The target is a DUF2267 domain-containing protein, possibly represented here by a single domain. Its binding site is formed mostly by helices, with a short loop and the C-terminal tail alongside. The binder is a helical minibinder of 94 residues. All structures and outcomes below are computed, and none has been checked by experiment.

Target sequence: MRWDAFLEQVQERGQYATPQEAERSARTVLALLGAHLVGEVRAELAARLPETFAVILLNPLQATEPLSPERFVRATAAWIEGATERTAAWDVSAVLSVAADAAGEDLTHRILLQLPPGYDLLFGHPET

Starting binder sequence: MLEALERLKRRVRAALERLRREGRAAEELYREFVAAHSEVRRLLRENPLETPEEFRTLLQILAAANAFYPDFNKAEAREEAAGGGHHFEWRRRR

The predicted pose of the binder on its target:
């Protein structure tokens, strides 16, 4: 997916006033996601994203235990300037749902298999 | 807070259901959806999430909302291809 298309969708879903805000959210969320993914799944996702975000995904700053969806949201709040624990789920879902669109259905399913339960909704996948 | 989230969930899901049923990129549907979606963000800024049930309900709302945008954009693209290139300028002013 091209850089401008990716950011435009993130900006739309996050209702961000500026592309810069969308970019900051995307960087943080994708860095944390990259810390949770391994092997071929991480590489395949990186290949579907713009180069800047692919680099972030492939070079996670922290090797951590997998976080529950709630803890993932809290961790995001600590990293996004201006975000709060109250609003971080909004930013996480905006970014992860666009990443899921870029990945497509099959790869998104394989990503979800590497994560703790409960991430499906954050990726914007159909609830029943 | 859960009652407010459940009301917003119904609004967002109704908008998505209508979009999928009718298959049209209607301006009033988009505005109704955006109003409900924006209200979720406002609610989050003013109130803590206190329970796991509230968190799950929030995620359900966000998942439905994030499904609305690509579905609306696809309907918009189909209509542009069929009807001409300047349809929907009310949305994309540059």
């Amino acid at each position: 997916m091209r850089w401008d298309a990716f950011l435009e969708q993130v900006q739309e879903r996050g209702q961000y006033a500026t592309p810069q805000e969308a970019e900051r959210s995307a960087r943080t969320v994708l860095a944390l996601l990259g810390a949770h993914l391994v092997g071929e799944v991480r590489a395949e996702l990186a290949a579907r994203l713009p180069e800047t975000f692919a680099v972030i995904l492939l070079n996670p700053l922290q090797a951590t235990e997998p976080l529950s969806p709630e803890r993932f949201v809290r961790a995001t709040a600590a990293w996004i300037e201006g975000a709060t624990e109250r609003t971080a789920a909004w930013d996480v879902s905006a970014v992860l749902s666009v990443a899921a669109d870029a990945a497509g259905e099959d790869l998104t399913h394989r990503i979800l298999l590497q994560l703790p339960p409960g991430y499906d909704l954050l990726f914007g996948h159909p609830e029943t | 807070m859960l009652e407010a989230l459940e009301r917003l969930k119904r609004r967002v899901r109704a908008a998505l259901e209508r979009l999928r049923r009718e298959g049209r990129a209607a301006e009033e549907l988009y505005r109704e959806f955006v109003a409900a979606h924006s209200e979720v963000r406002r609610l989050l800024r003013e109130n803590p999430l206190e329970t796991p049930e509230e968190f799950r309900t929030l995620l359900q709302i966000l998942a439905a909302a994030n499904a609305f945008y690509p579905d609306f954009n696809k309907a918009e693209a189909r209509e542009e291809a069929a009807g001409g290139g300047h349809h929907f300028e009310w949305r994309r002013r540059r």

Initially, binder helix 2 faces target Q15 and W90, while helix 3 runs past target S93, S97 and L121. Target residues are labelled as such, and all others belong to the binder.

## Variant 1

With S38H, L58M and Y69K present, the binder's hold on the target is predicted to loosen greatly. Originally, S38 hydrogen-bonds to target Q15, L58 grazes target A89, and Y69 rests against target E12 and R13. The variant cannot be placed reliably on the target, so its contacts and the responsible replacement are unknown.

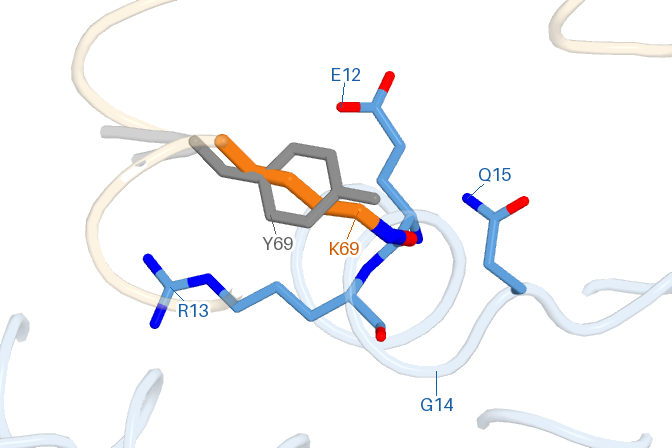
Y69K near target E12, R13, G14 and Q15, with the old side chain gray, the new one orange and target residues blue. In every panel, a dashed line is a polar contact in that particular model; the text counts only contacts that most of the models share.

## Variant 2

Taken together, N47Q, N66W and P70Y amount to a predicted loss for binding. Loop residue 47 still only brushes target R86, while Y70 gains packing against target D101. W66 spreads over more surface and keeps a hydrogen bond to target S93, but loses the one to its backbone. Bonds from H37 to target Q15 and N73 to target E12 also disappear, suggesting that the added bulk disturbs polar pairings despite forming others.

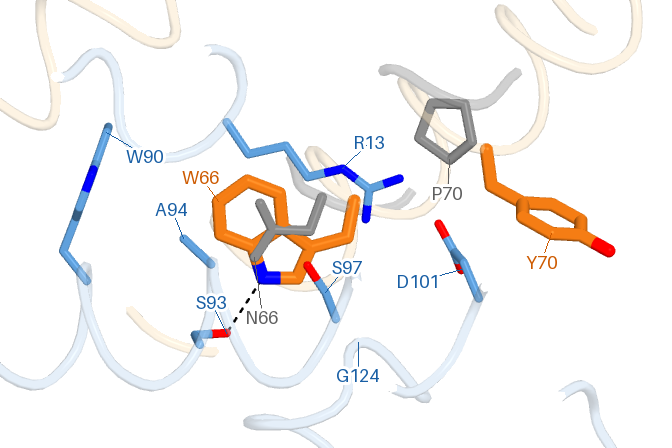
N66W and P70Y near target R13, S93, S97 and D101.

## Variant 3

Adding H37R to the binder is expected to make binding much weaker. In helix 2, histidine both hydrogen-bonds to target Q15 and lies against target W90, whereas arginine keeps only the packing. S38 and R41 also lose their bonds to target Q15, so the compact ring probably supports a wider polar network.

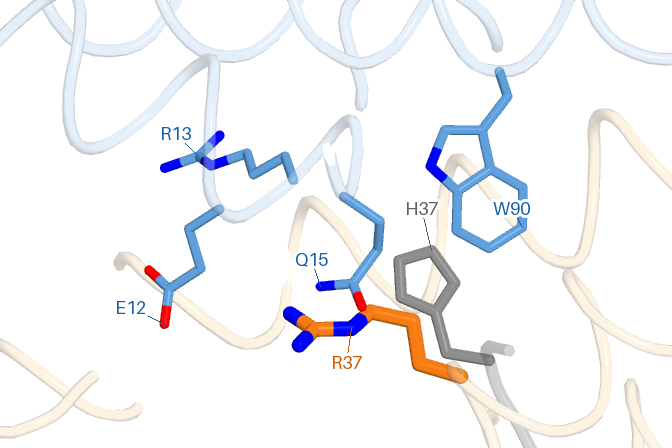
H37R near target R13, Q15 and W90.

## Variant 4

Here N73D keeps predicted binding about steady. Asparagine in helix 3 hydrogen-bonds to target E12, but aspartate, which shares the glutamate's negative charge, makes no lasting contact. That bond appears dispensable, and the starting design remains the best so far.

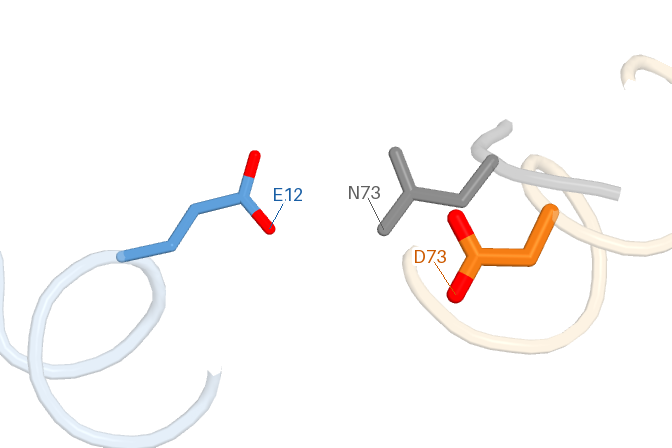
N73D near target E12.

## Variant 5

The predicted affinity conferred by P70R exceeds that of the best design so far. Proline in helix 3 scarcely reaches target R13 and D101. Arginine packs against target D101, forms a salt bridge with it and hydrogen-bonds to the backbone of target G124. Its reach and positive charge plausibly explain the gain, and removing a proline may also favor the helix. P70R is carried forward.

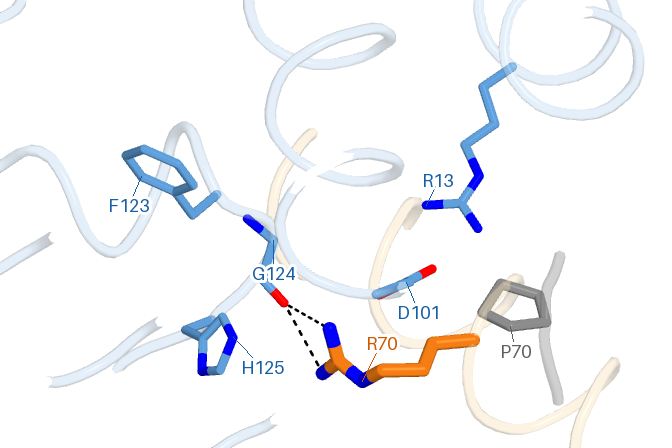
P70R near target R13, D101 and G124.

## Variant 6

Once R13S, R41F and L62M are introduced, the modelled hold on the target loosens sharply. Position 13 in helix 1 makes no persistent contact either way, and M62 touches the same residues as leucine. F41 still meets target W90 but cannot donate arginine's hydrogen bonds to the backbone of target G14 and Q15. Their loss is a likely cause, although it is not tested alone.

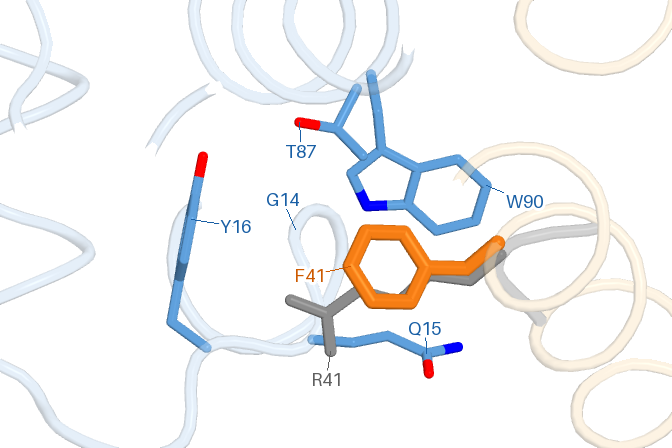
R41F near target G14, Q15 and W90.

## Variant 7

In the model, the combination of L44I, L59A and Y69Q is a loss for binding. I44 preserves leucine's backbone hydrogen bond to target R86 and its packing against target W90. In helix 3, A59 keeps target L121 but loses target L122, and Q69 keeps target E12 but loses target R13. Reduced packing may be responsible, together with lost bonds from Y30 to target E12 and S38 to target Q15.

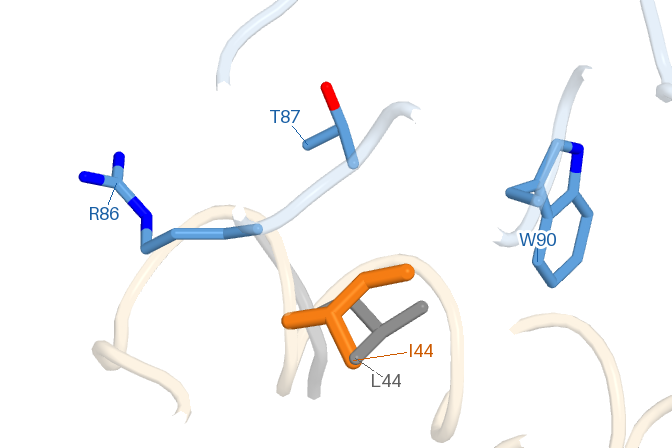
L44I near target R86, T87 and W90.

## Variant 8

Adding Y30L, S38N and N66L should, by prediction, make binding far weaker. The original side chains hydrogen-bond to target E12, target Q15 and the backbone of target S93, respectively. Leucine side chains cannot supply such bonds, and asparagine needs more room than serine. No dependable bound arrangement emerges, so these explanations remain tentative.

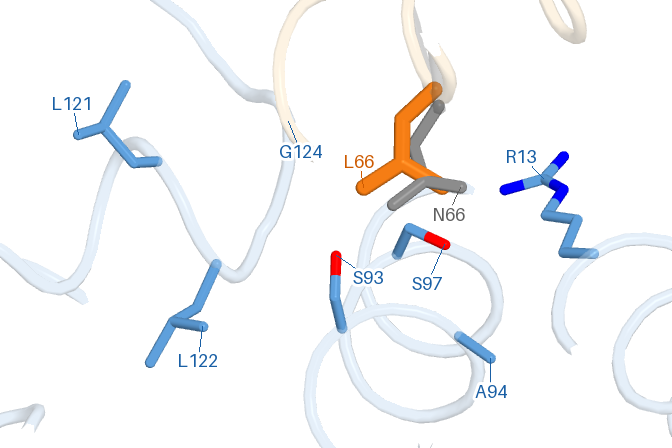
N66L near target R13, S93, S97 and L121.

## Variant 9

Here R45K leaves computed binding essentially unchanged. Residue 45, late in helix 2, gives up a backbone hydrogen bond to target R86 and merely skims target R86 and T87. The arginine seems to contribute little, though it stays in the best design so far.

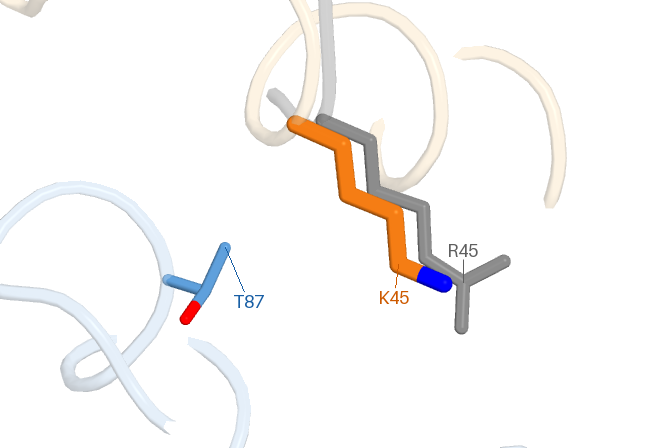
R45K near target T87.

## Variant 10

The affinity predicted with L44W, A63G and N73A falls far below that of the best design so far. W44 packs against target R86, T87 and A89 instead of target W90. G63 largely gives up alanine's packing against target L121, G124 and P126, and glycine also tends to destabilize helices. Either could be costly, whereas N73A removes only glancing contacts.

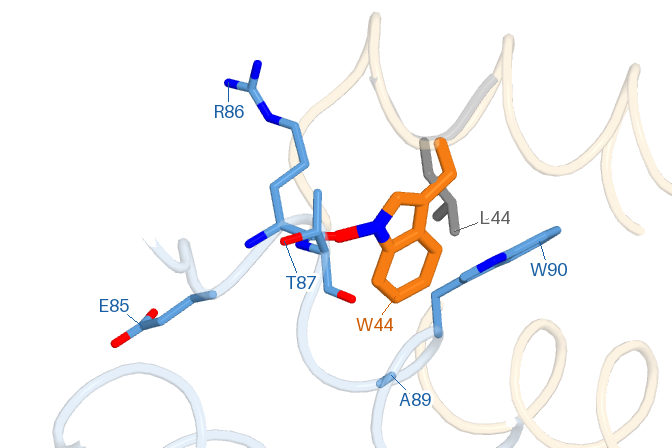
L44W near target R86, T87, A89 and W90.

## Variant 11

With F55S present, the binder's predicted hold stays about the same. Phenylalanine early in helix 3 lies against target E70 and V73, while serine makes no sustained contact. This patch apparently adds little, despite the size of the ring. The replacement is not kept.

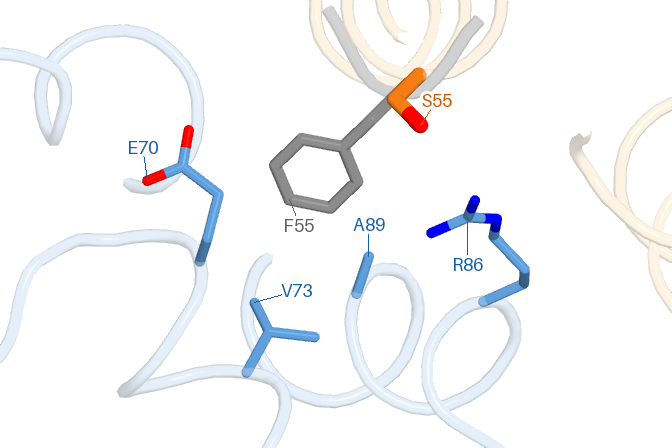
F55S near target E70 and V73.

## Variant 12

As modelled, R13Y, R41K and L44I together are a gain for binding. Y13 just reaches target E127, where arginine had no stable contact. K41 preserves the hydrogen bonds to the backbone of target G14 and Q15, along with packing against target W90. I44 keeps leucine's contacts and adds packing against target R86, while N47 gains a backbone hydrogen bond to that residue and N66 regains one to target S93. A closer fit may explain the result, but no replacement can be credited alone, and L44I also appears in unfavorable variant 7. All three are carried forward.

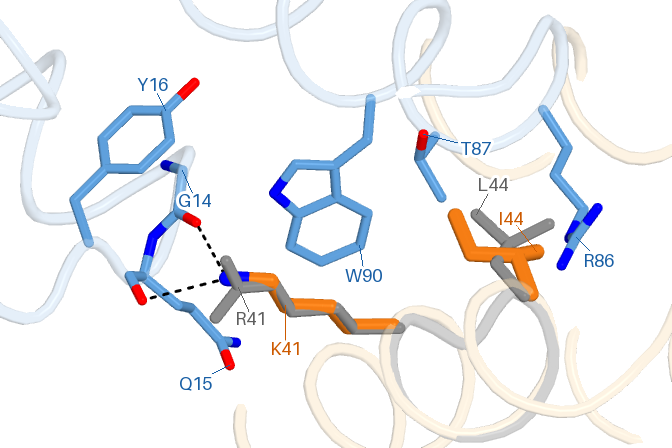
R41K and L44I near target G14, Q15, R86 and W90.

## Variant 13

Adding L16F, L49I and K74H is expected to make little difference to binding. F16 in helix 1 settles against target P126, which leucine only grazes. Loop residue I49 draws back from target R86, and H74 loses a faint contact with target E105. R70 also loses its salt bridge to target D101, so either gains and losses offset each other or that bridge is only part of the arginine's value. The replacements are not kept.

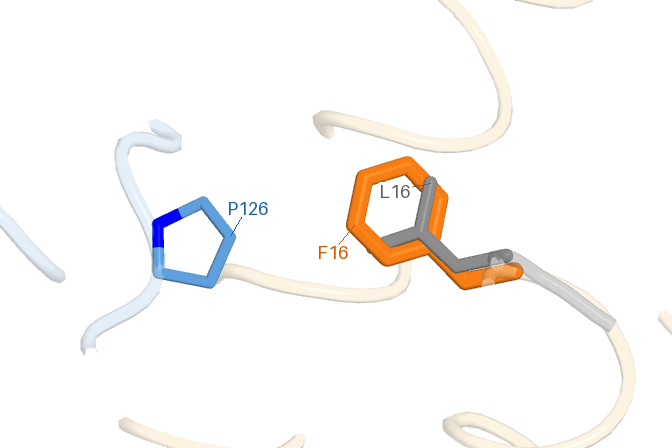
L16F near target P126.

## Variant 14

Here L62F lowers predicted binding steeply. Both side chains sit in helix 3 against target A89, W90 and S93, so the contact partners alone do not explain the drop. The larger, rigid ring may push the helices out of position, since N66 loses its bond to the backbone of target S93 and H37 loses packing against target R13.

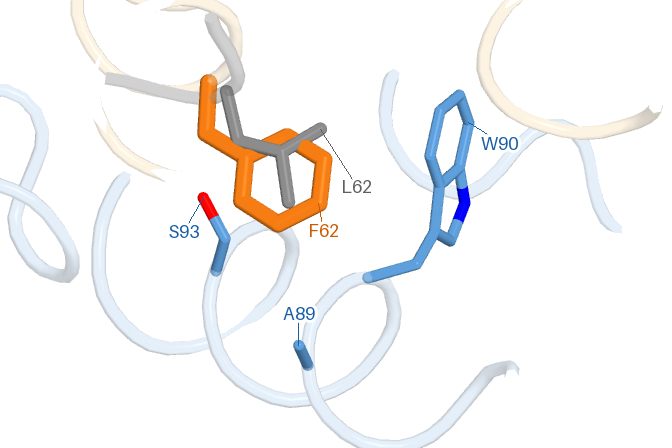
L62F near target A89, W90 and S93.

## Variant 15

The computed affinity conferred by R45Q, N73A and R94K roughly equals that of the best design so far. Q45 retains the bond to target R86, which uses the binder's backbone and so needs no particular side chain. A73 sheds only marginal contacts, and terminal residue 94 has no steady partner either way. These positions appear tolerant, and the replacements are not kept.

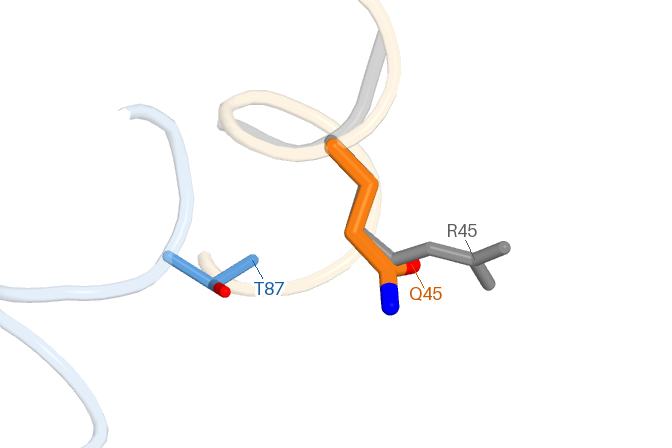
R45Q near target T87.

## Variant 16

When A63Q is present, the binder's hold is predicted to loosen substantially. Glutamine keeps contact with target L121 and G124 and adds a hydrogen bond to the backbone of target H125, but loses target P126. Packing from L62 to target A89 and the bond from N47 to target R86 also vanish. Alanine probably fits a shallow space from which a longer side chain displaces helix 3.

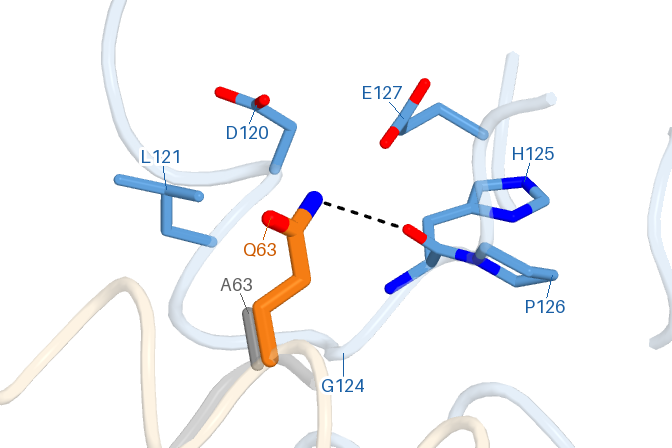
A63Q near target L121, G124, H125 and P126.

## Final design and interface preferences

The best design overall is variant 12, which carries R13Y, R41K, L44I and P70R. It is predicted to bind far better than the starting design, with a confidently modelled interface.

Final binder sequence: MLEALERLKRRVYAALERLRREGRAAEELYREFVAAHSEVKRLIRENPLETPEEFRTLLQILAAANAFYRDFNKAEAREEAAGGGHHFEWRRRR

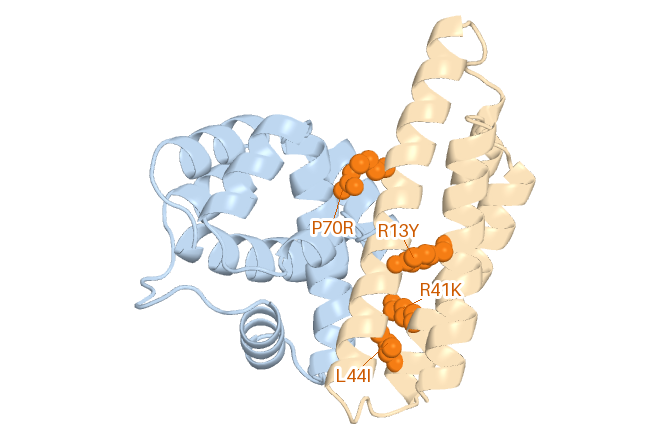
The final complex, with the target pale blue, the binder pale orange and side chains that differ from the start shown as orange spheres.

The predictions favor a binder whose helices 2 and 3 surround target W90 with moderately sized nonpolar side chains: V40, isoleucine or leucine at 44, and L62. Beside this core, they favor hydrogen bonds to the target G14 and Q15 region from H37, S38 and lysine or arginine at 41. Further along helix 3, alanine suits position 63 against the target's tail, and a long, positive side chain at 70 suits target D101 and the nearby backbone. Polar N66 at target S93 also seems worth retaining, along with Y30, L59 and Y69, although these residues and S38 are replaced only in combinations.

Positions 45, 55 and 73 tolerate the replacements tried. The clearest changes to avoid are arginine at 37, phenylalanine at 62 and glutamine at 63, each predicted to be very costly on its own. Grouped replacements also argue, less directly, against aromatic side chains at 41, 44 and 66 and against glycine at 63.